The target is protein ApaG from Burkholderiales.

Target sequence: MSNPSFRVDVQVTYLPHESAPDDELWGFAYTITITNTGDIAAQLMGRHWVIDDSRGNHQEVKGLGVVGKQPYLQPGESFQYTSGTRIKSPIGSMQGCYFCIADDTTVFETVIPAFALKAEGEETARVLH

Starting minibinder sequence: SDEEVDEIMEKMIELARLRKKELKRGLENGDPEAFRKVRRIRRAIRRLVRRAAEIPLDDDSLP

This is the structural model for those sequences.
Amino acid sequence: MSNPSFRVDVQVTYLPHESAPDDELWGFAYTITITNTGDIAAQLMGRHWVIDDSRGNHQEVKGLGVVGKQPYLQPGESFQYTSGTRIKSPIGSMQGCYFCIADDTTVFETVIPAFALKAEGEETARVLH
Amino acid sequence: SDEEVDEIMEKMIELARLRKKELKRGLENGDPEAFRKVRRIRRAIRRLVRRAAEIPLDDDSLP
Repeated sequence: MSNPSFRVDVQVTYLPHESAPDDELWGFAYTITITNTGDIAAQLMGRHWVIDDSRGNHQEVKGLGVVGKQPYLQPGESFQYTSGTRIKSPIGSMQGCYFCIADDTTVFETVIPAFALKAEGEETARVLH
Repeated sequence: SDEEVDEIMEKMIELARLRKKELKRGLENGDPEAFRKVRRIRRAIRRLVRRAAEIPLDDDSLP
């Protein structure tokens, strides 16, 4: 019996140059590394994101693939990509899952634990004043 | 495109649950019909994977 499993590691970076606070937009890049930690090859088929800001705005994104790809990973193999989002407050969160299928046709979801989107540095300090 | 993607993902989840249920029944009861159903469900899942591959993938304009 197979044990399909992916691990997700996320790095988030605030992007001042993709932000326009006067227009209430704060941009972030997130770099995701997906590693097959299971004992069977599997493919990432799609994603579901839930994005919330601190002002009550809510977004959901559901689609096939990531960055135009559906990575197929052997045990121990990793795939890394960077994407981005803009939110209407300097603080928010993202969470979701990847929809995955192993070679034996086991369908499994890979949870993406919620992570913070925080505008950092002098702009964040000014907002808190 | 959202409706077709939603349909495919929902159907794959449903079929995966059914496959798991039928496999468990086959192992518990020794019923050859349950194992035949498992094989049919696996073929159906593979057809959905092929159908998904024919849909243009989202580019990185969205999260």

The structures and binding changes described here all come from computer prediction, not from laboratory measurement.

## Step 1: D6E and V49L

Q: Binder D6, on helix 1, forms a salt bridge with target K62, while V49, on helix 2, rests against target M45. Are D6E and V49L worth keeping?

A: Not especially; predicted binding barely changes. E6 keeps the salt bridge and L49 shifts to target I101, apparently trading like for like. The starting design remains the template, the best so far and the base for the next substitutions.

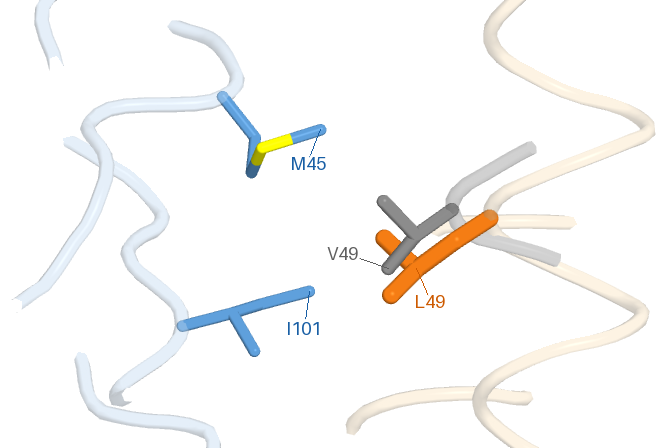
V49L beside target M45 and I101, with the old side chain gray, the new one orange and target residues blue. Throughout, dashed lines are the polar contacts of just the one model drawn; some don't hold up in repeat predictions, and the text doesn't count them.

## Step 2: M9S, R46P and L57E

Q: Binder M9 (helix 1) touches target K62 and F99, R46 (helix 2) touches target T105, and L57 (tail loop) lies against target L64, G68, K69 and Q70. How would M9S, R46P and L57E change the interaction?

A: They are predicted to weaken it, so the template stays. The binder can no longer be placed reliably. Losing two hydrophobic side chains could be responsible, as could putting proline in a helix.

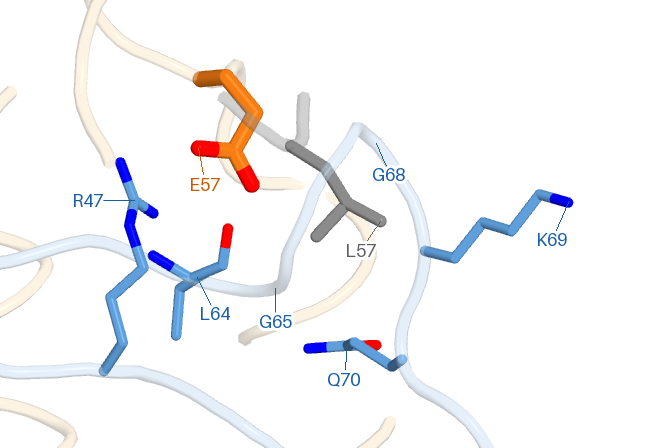
L57E overlaid on the template's pose, near target L64, G68, K69 and Q70.

## Step 3: D58P

Q: In the binder's loop, D58 forms a salt bridge with target R47 and a backbone hydrogen bond with target G68. Does D58P favor or disfavor complex formation?

A: Neither, by prediction, and it is not kept. Proline makes no lasting target contact, which suggests that the aspartate's bonds are dispensable.

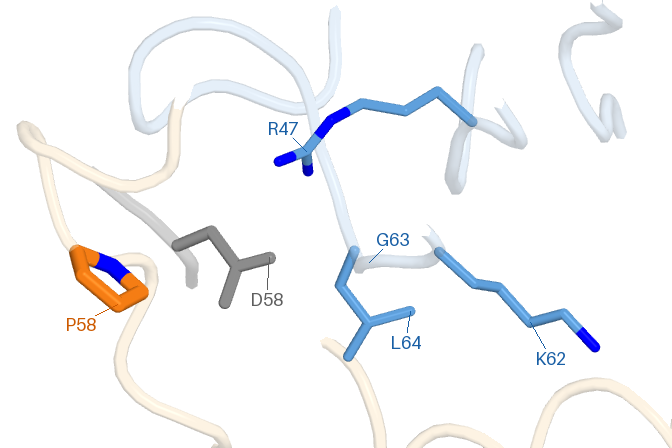
D58P with target R47, K62, G63 and L64.

## Step 4: R42E and A53K

Q: On binder helix 2, R42 hydrogen-bonds to target T105 and A53 grazes target Q70. Can a variant with R42E and A53K out-bind the template?

A: Yes, it is predicted to, and it becomes the template. E42 touches T105 without the hydrogen bond, and K53 brushes target Q43 and Q70. Binder R19 gains a hydrogen bond to target T106, and binder L23 meets target M1. The benefit may come from the helices settling differently, though neither substitution can be credited alone.

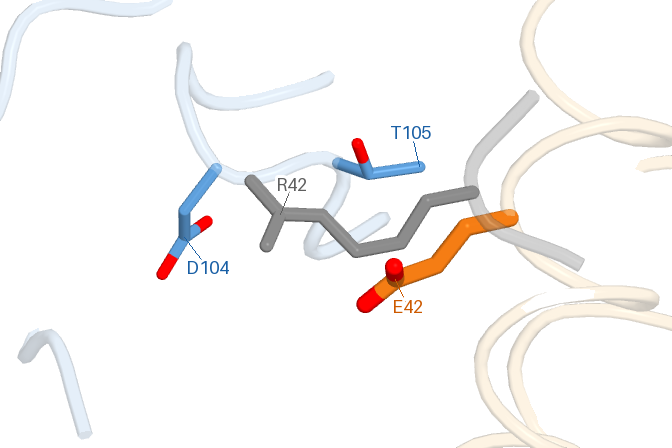
R42E beside target D104 and T105.

## Step 5: R46N

Q: Binder R46, on helix 2, now only skims target T105. Does binding go down after R46N?

A: No, predicted binding stays level, and the template stands. Asparagine touches T105 just as lightly, so this position seems to contribute little.

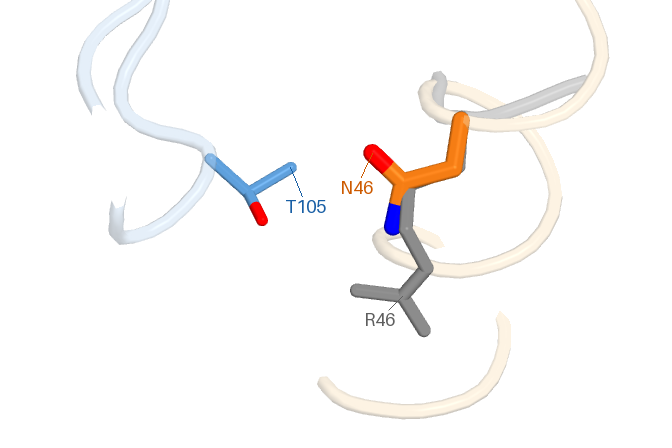
R46N next to target T105.

## Step 6: D59K

Q: D59, in the binder's loop, has no consistent contact with the target. Is D59K worth adopting?

A: Yes, predicted binding improves, and it joins the template. K59 only brushes target V67 and G68, but the contacts around it change. Binder D58 gives up its bonds to target R47 and G68, binder S61 hydrogen-bonds to R47 instead, and binder P63 reaches target Y30. Reversing one charge in an acidic stretch may let the tail seat better.

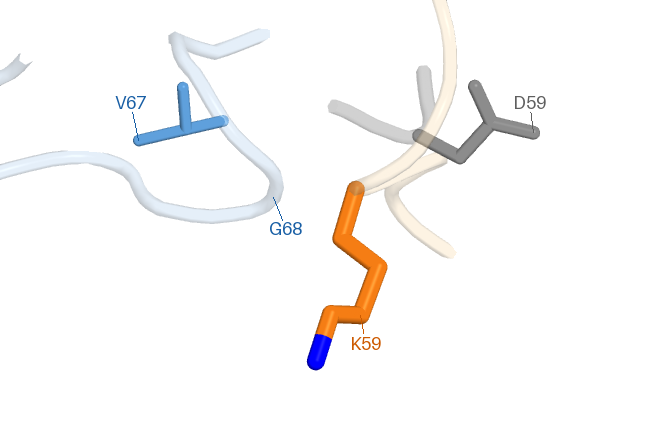
D59K near target V67 and G68.

## Step 7: M9L, I13V and A16G

Q: Along binder helix 1, M9 now touches target G46, G63, L64 and F99, I13 touches target F99, and A16 touches target V107. How would M9L, I13V and A16G change the interaction?

A: They are predicted to strengthen it greatly, and all three enter the template. L9 sits against target K62, L64 and F99, V13 keeps F99, and G16 hardly reaches V107. Binder M12 gains target M45, while binder R19 adds contact with target T105 and a hydrogen bond to the target D104 backbone. Together, the trimmer side chains may let the helix lie closer.

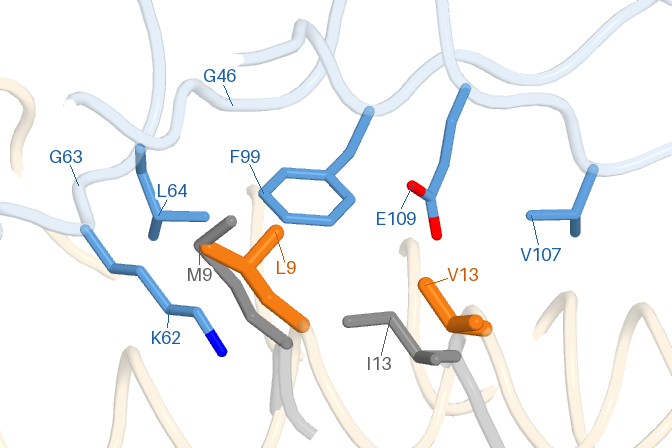
M9L and I13V with target K62, L64, F99 and V107.

## Step 8: M12L

Q: Binder M12, on helix 1, nestles against target M45, F99 and V107. Is complex formation favored or disfavored by M12L?

A: Neither; the prediction is about the same, and M12 stays. Leucine retains only V107, so methionine's wider reach appears unnecessary.

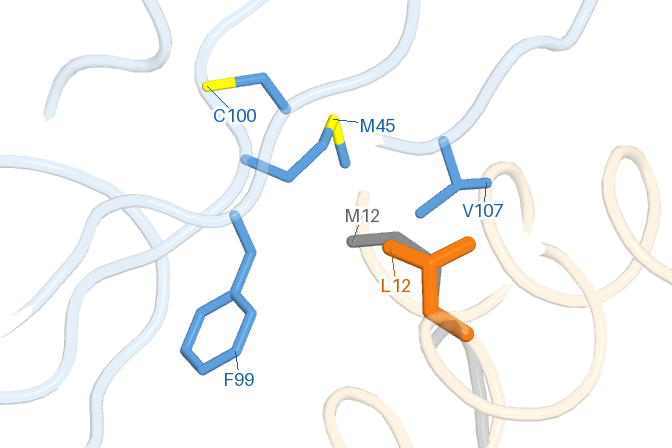
M12L among target M45, F99 and V107.

## Step 9: I45Y

Q: Binder I45, on helix 2, rests on target T105 and V107. Can the I45Y variant out-bind the template?

A: No, its predicted binding falls far short, and it is dropped. Tyrosine touches target I101 and V107, and binder R19 loses its hydrogen bond to target T106. The ring is probably too bulky for this spot.

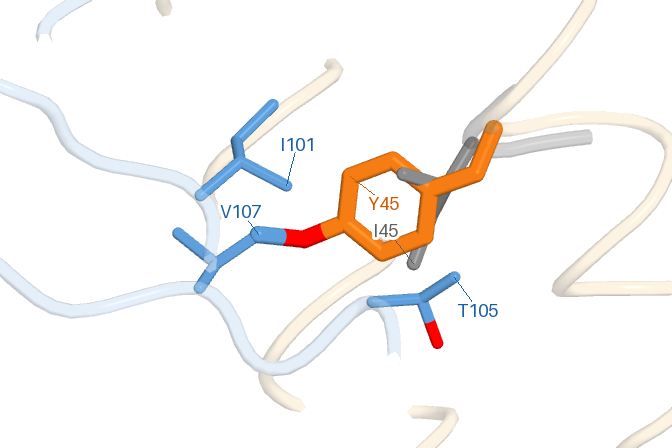
I45Y against target I101, T105 and V107.

## Step 10: V5Y and D58T

Q: Binder V5, early in helix 1, lies on target G63 and L64, while loop residue D58 now just grazes target G68. Does binding drop after V5Y and D58T?

A: Yes, predicted binding drops sharply, and neither is kept. Y5 holds the same partners and T58 regains the backbone bond to G68, but binder R19 loses target T106 and binder P63 loses target Y30. A ring pressed against the target backbone may shift the binder, though the loop change could also matter.

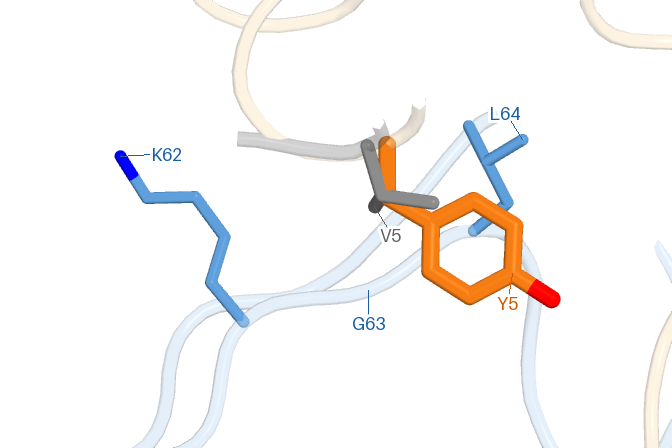
V5Y beside target K62, G63 and L64.

## Step 11: D6L and L9Q

Q: On binder helix 1, D6 lightly touches target K62, and L9 contacts target K62, L64 and F99. Would D6L and L9Q be worth keeping?

A: No, predicted binding declines steeply. L6 leans on K62, Q9 keeps only F99, and binder M12 loses target M45. Polar glutamine likely suits this hydrophobic patch poorly, but its effect cannot be separated from removing an acid near K62.

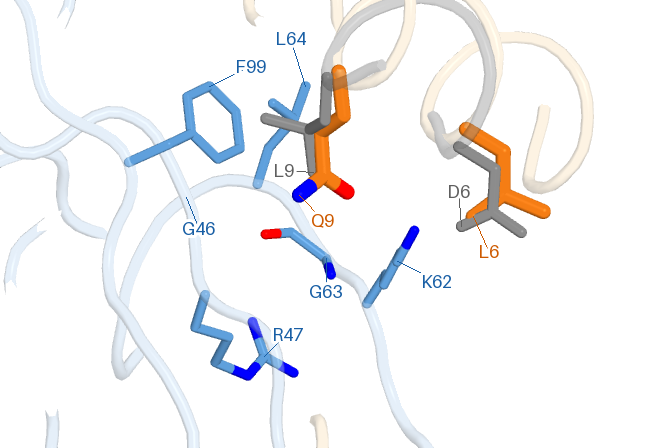
L9Q and D6L with target K62, L64 and F99.

## Step 12: R19Y, I45F and P63I

Q: Binder R19 (helix 1) hydrogen-bonds to target D104 and T106, and I45 (helix 2) touches target T105 and V107. The binder's terminal P63 sits among target Y30, W49, I51 and V61, its backbone bonded to target R47. What would R19Y, I45F and P63I do to the interaction?

A: They are predicted to weaken it severely and are discarded. No dependable bound arrangement emerges. Three contact sites change at once, so the blame is uncertain, although trouble from a ring at 45 would agree with step 9.

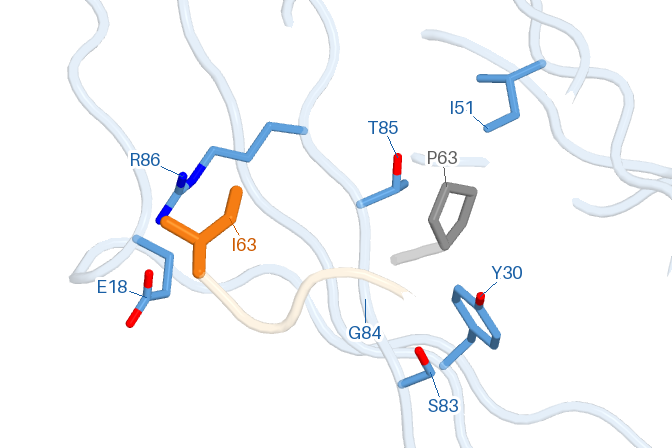
P63I overlaid on the template's pose, near target Y30, I51 and T85.

## Step 13: K59A

Q: K59, in the binder's loop, makes glancing contact with target V67 and G68. Does K59A favor or disfavor the complex?

A: Neither, in the prediction, so K59 stays. Alanine grazes the same pair. The gain in step 6 may therefore owe more to removing aspartate than to adding lysine.

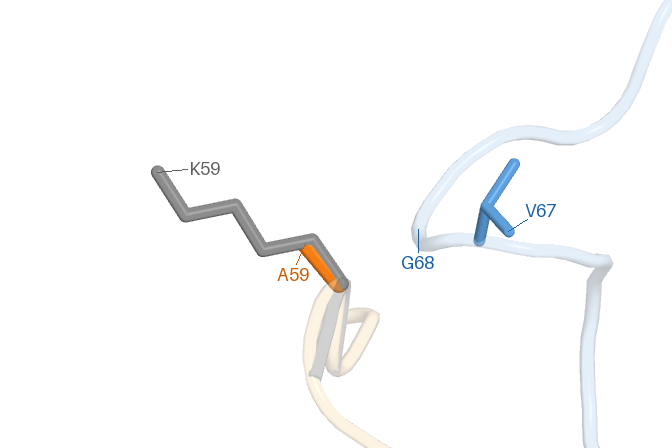
K59A near target V67 and G68.

## Step 14: I45T

Q: Binder I45 links helix 2 to target T105 and V107. Can I45T beat the template?

A: No, predicted binding ties, and I45 remains. Threonine keeps T105 and lets go of V107. It is compact and branched like isoleucine, suggesting that size matters more here than hydrophobicity.

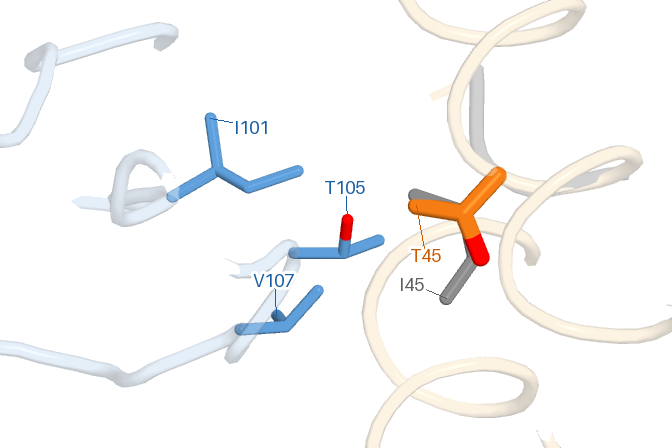
I45T with target I101, T105 and V107.

## Step 15: E42Y

Q: Binder E42, on helix 2, sits against target T105. Does binding fall after E42Y?

A: Yes, it is predicted to fall, so E42 stays. Tyrosine still touches T105, but binder R19 loses its hold on target D104, T105 and T106. The ring plausibly crowds the arginine out.

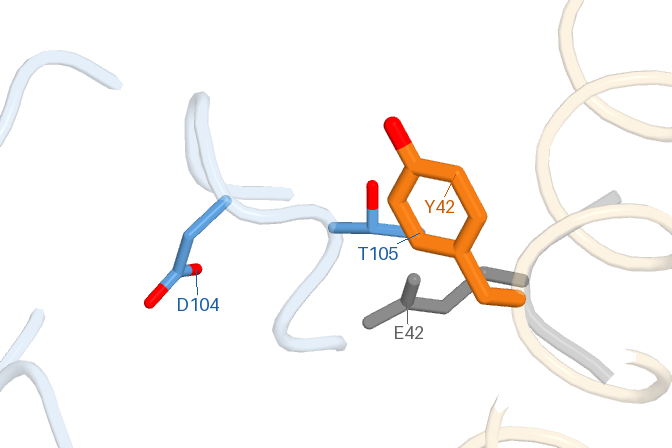
E42Y beside target D104 and T105.

## Step 16: V5F and S61W

Q: Binder V5 (helix 1) touches target G63 and L64, and S61 (loop) hydrogen-bonds to target R47. Are V5F and S61W worth adopting?

A: No, predicted binding is far weaker. F5 moves to target K62 and F99, and W61 leaves R47 for target T82, S83 and G84. Binder E10 loses its salt bridge to K62, and binder P63 loses target Y30. Either large ring could be pushing the binder out of position.

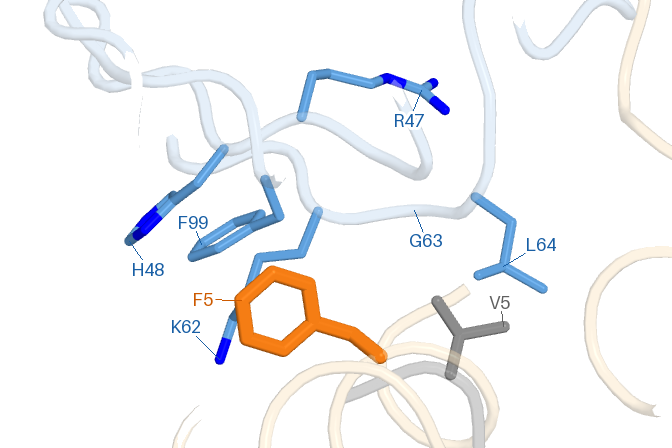
V5F with target K62, G63, L64 and F99.

## Step 17: A52L

Q: Binder A52, on helix 2, touches target L64. How would A52L change the interaction?

A: Hardly at all, by prediction, and the template holds. Leucine adds target M45, but binder M12 loses M45 and binder L9 loses L64. The hydrophobic contact seems merely redistributed.

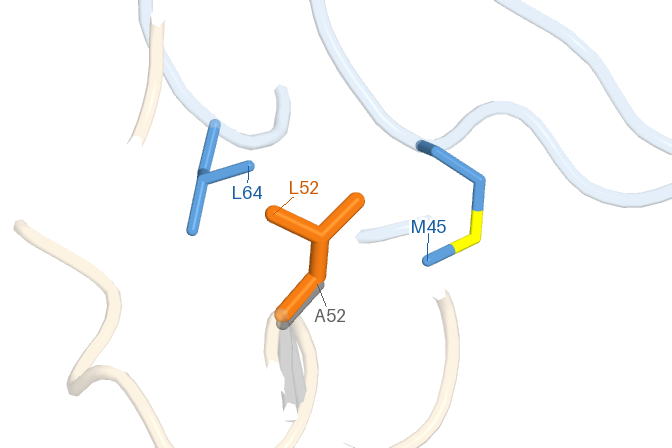
A52L beside target M45 and L64.

## Step 18: V5D

Q: Binder V5 rests on target G63 and L64 near the start of helix 1. Is complex formation favored or disfavored by V5D?

A: Neither; predicted binding is about level, and V5 stays. Aspartate keeps both contacts and hydrogen-bonds to the L64 backbone, perhaps offsetting the cost of placing a charge at the interface.

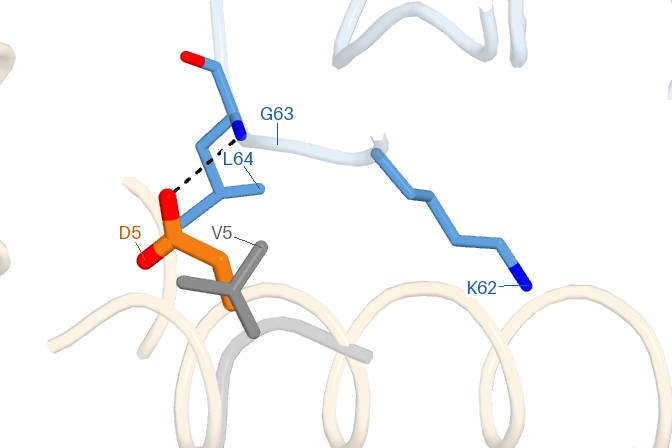
V5D next to target K62, G63 and L64.

## What ApaG wants from a binder

The best design carries R42E, A53K, D59K, M9L, I13V and A16G. It is predicted to bind far better than the start, with a confidently modelled interface.

Final sequence: SDEEVDEILEKMVELGRLRKKELKRGLENGDPEAFRKVRRIERAIRRLVRRAKEIPLDKDSLP

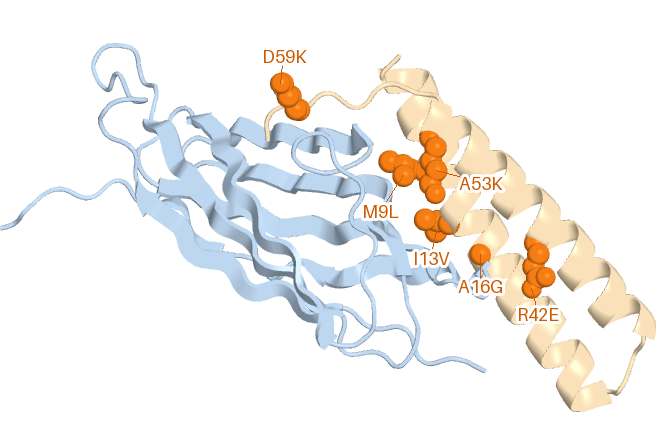
The final complex, with the target pale blue, the binder pale orange and side chains that differ from the start as orange spheres.

The predictions favor a hydrophobic binder face of modest side chains over target M45, L64, F99 and V107. Binder L9, M12, V13, I45, V49, A52, I55 and L57 supply it, with a tiny residue alongside at 16. Leucine at 12, 49 or 52 brings no evident gain, and both variants with a polar residue at 9 fare worse, although each carries other substitutions.

They also favor a hold on either side of that face. Binder R19 hydrogen-bonds to target D104 and T106, and several weaker variants lose at least one of those bonds. In the tail, binder S61 and P63 bond to target R47, while the proline fits against target Y30, W49, I51 and V61. Nearby, lysine or alanine is preferred to aspartate at binder position 59.

Above all, the predictions favor avoiding aromatic bulk. Binder positions 5 and 45 accept compact side chains, even polar ones, whereas tyrosine alone at 42 or 45 lowers predicted binding, as do both combinations with a ring at 5.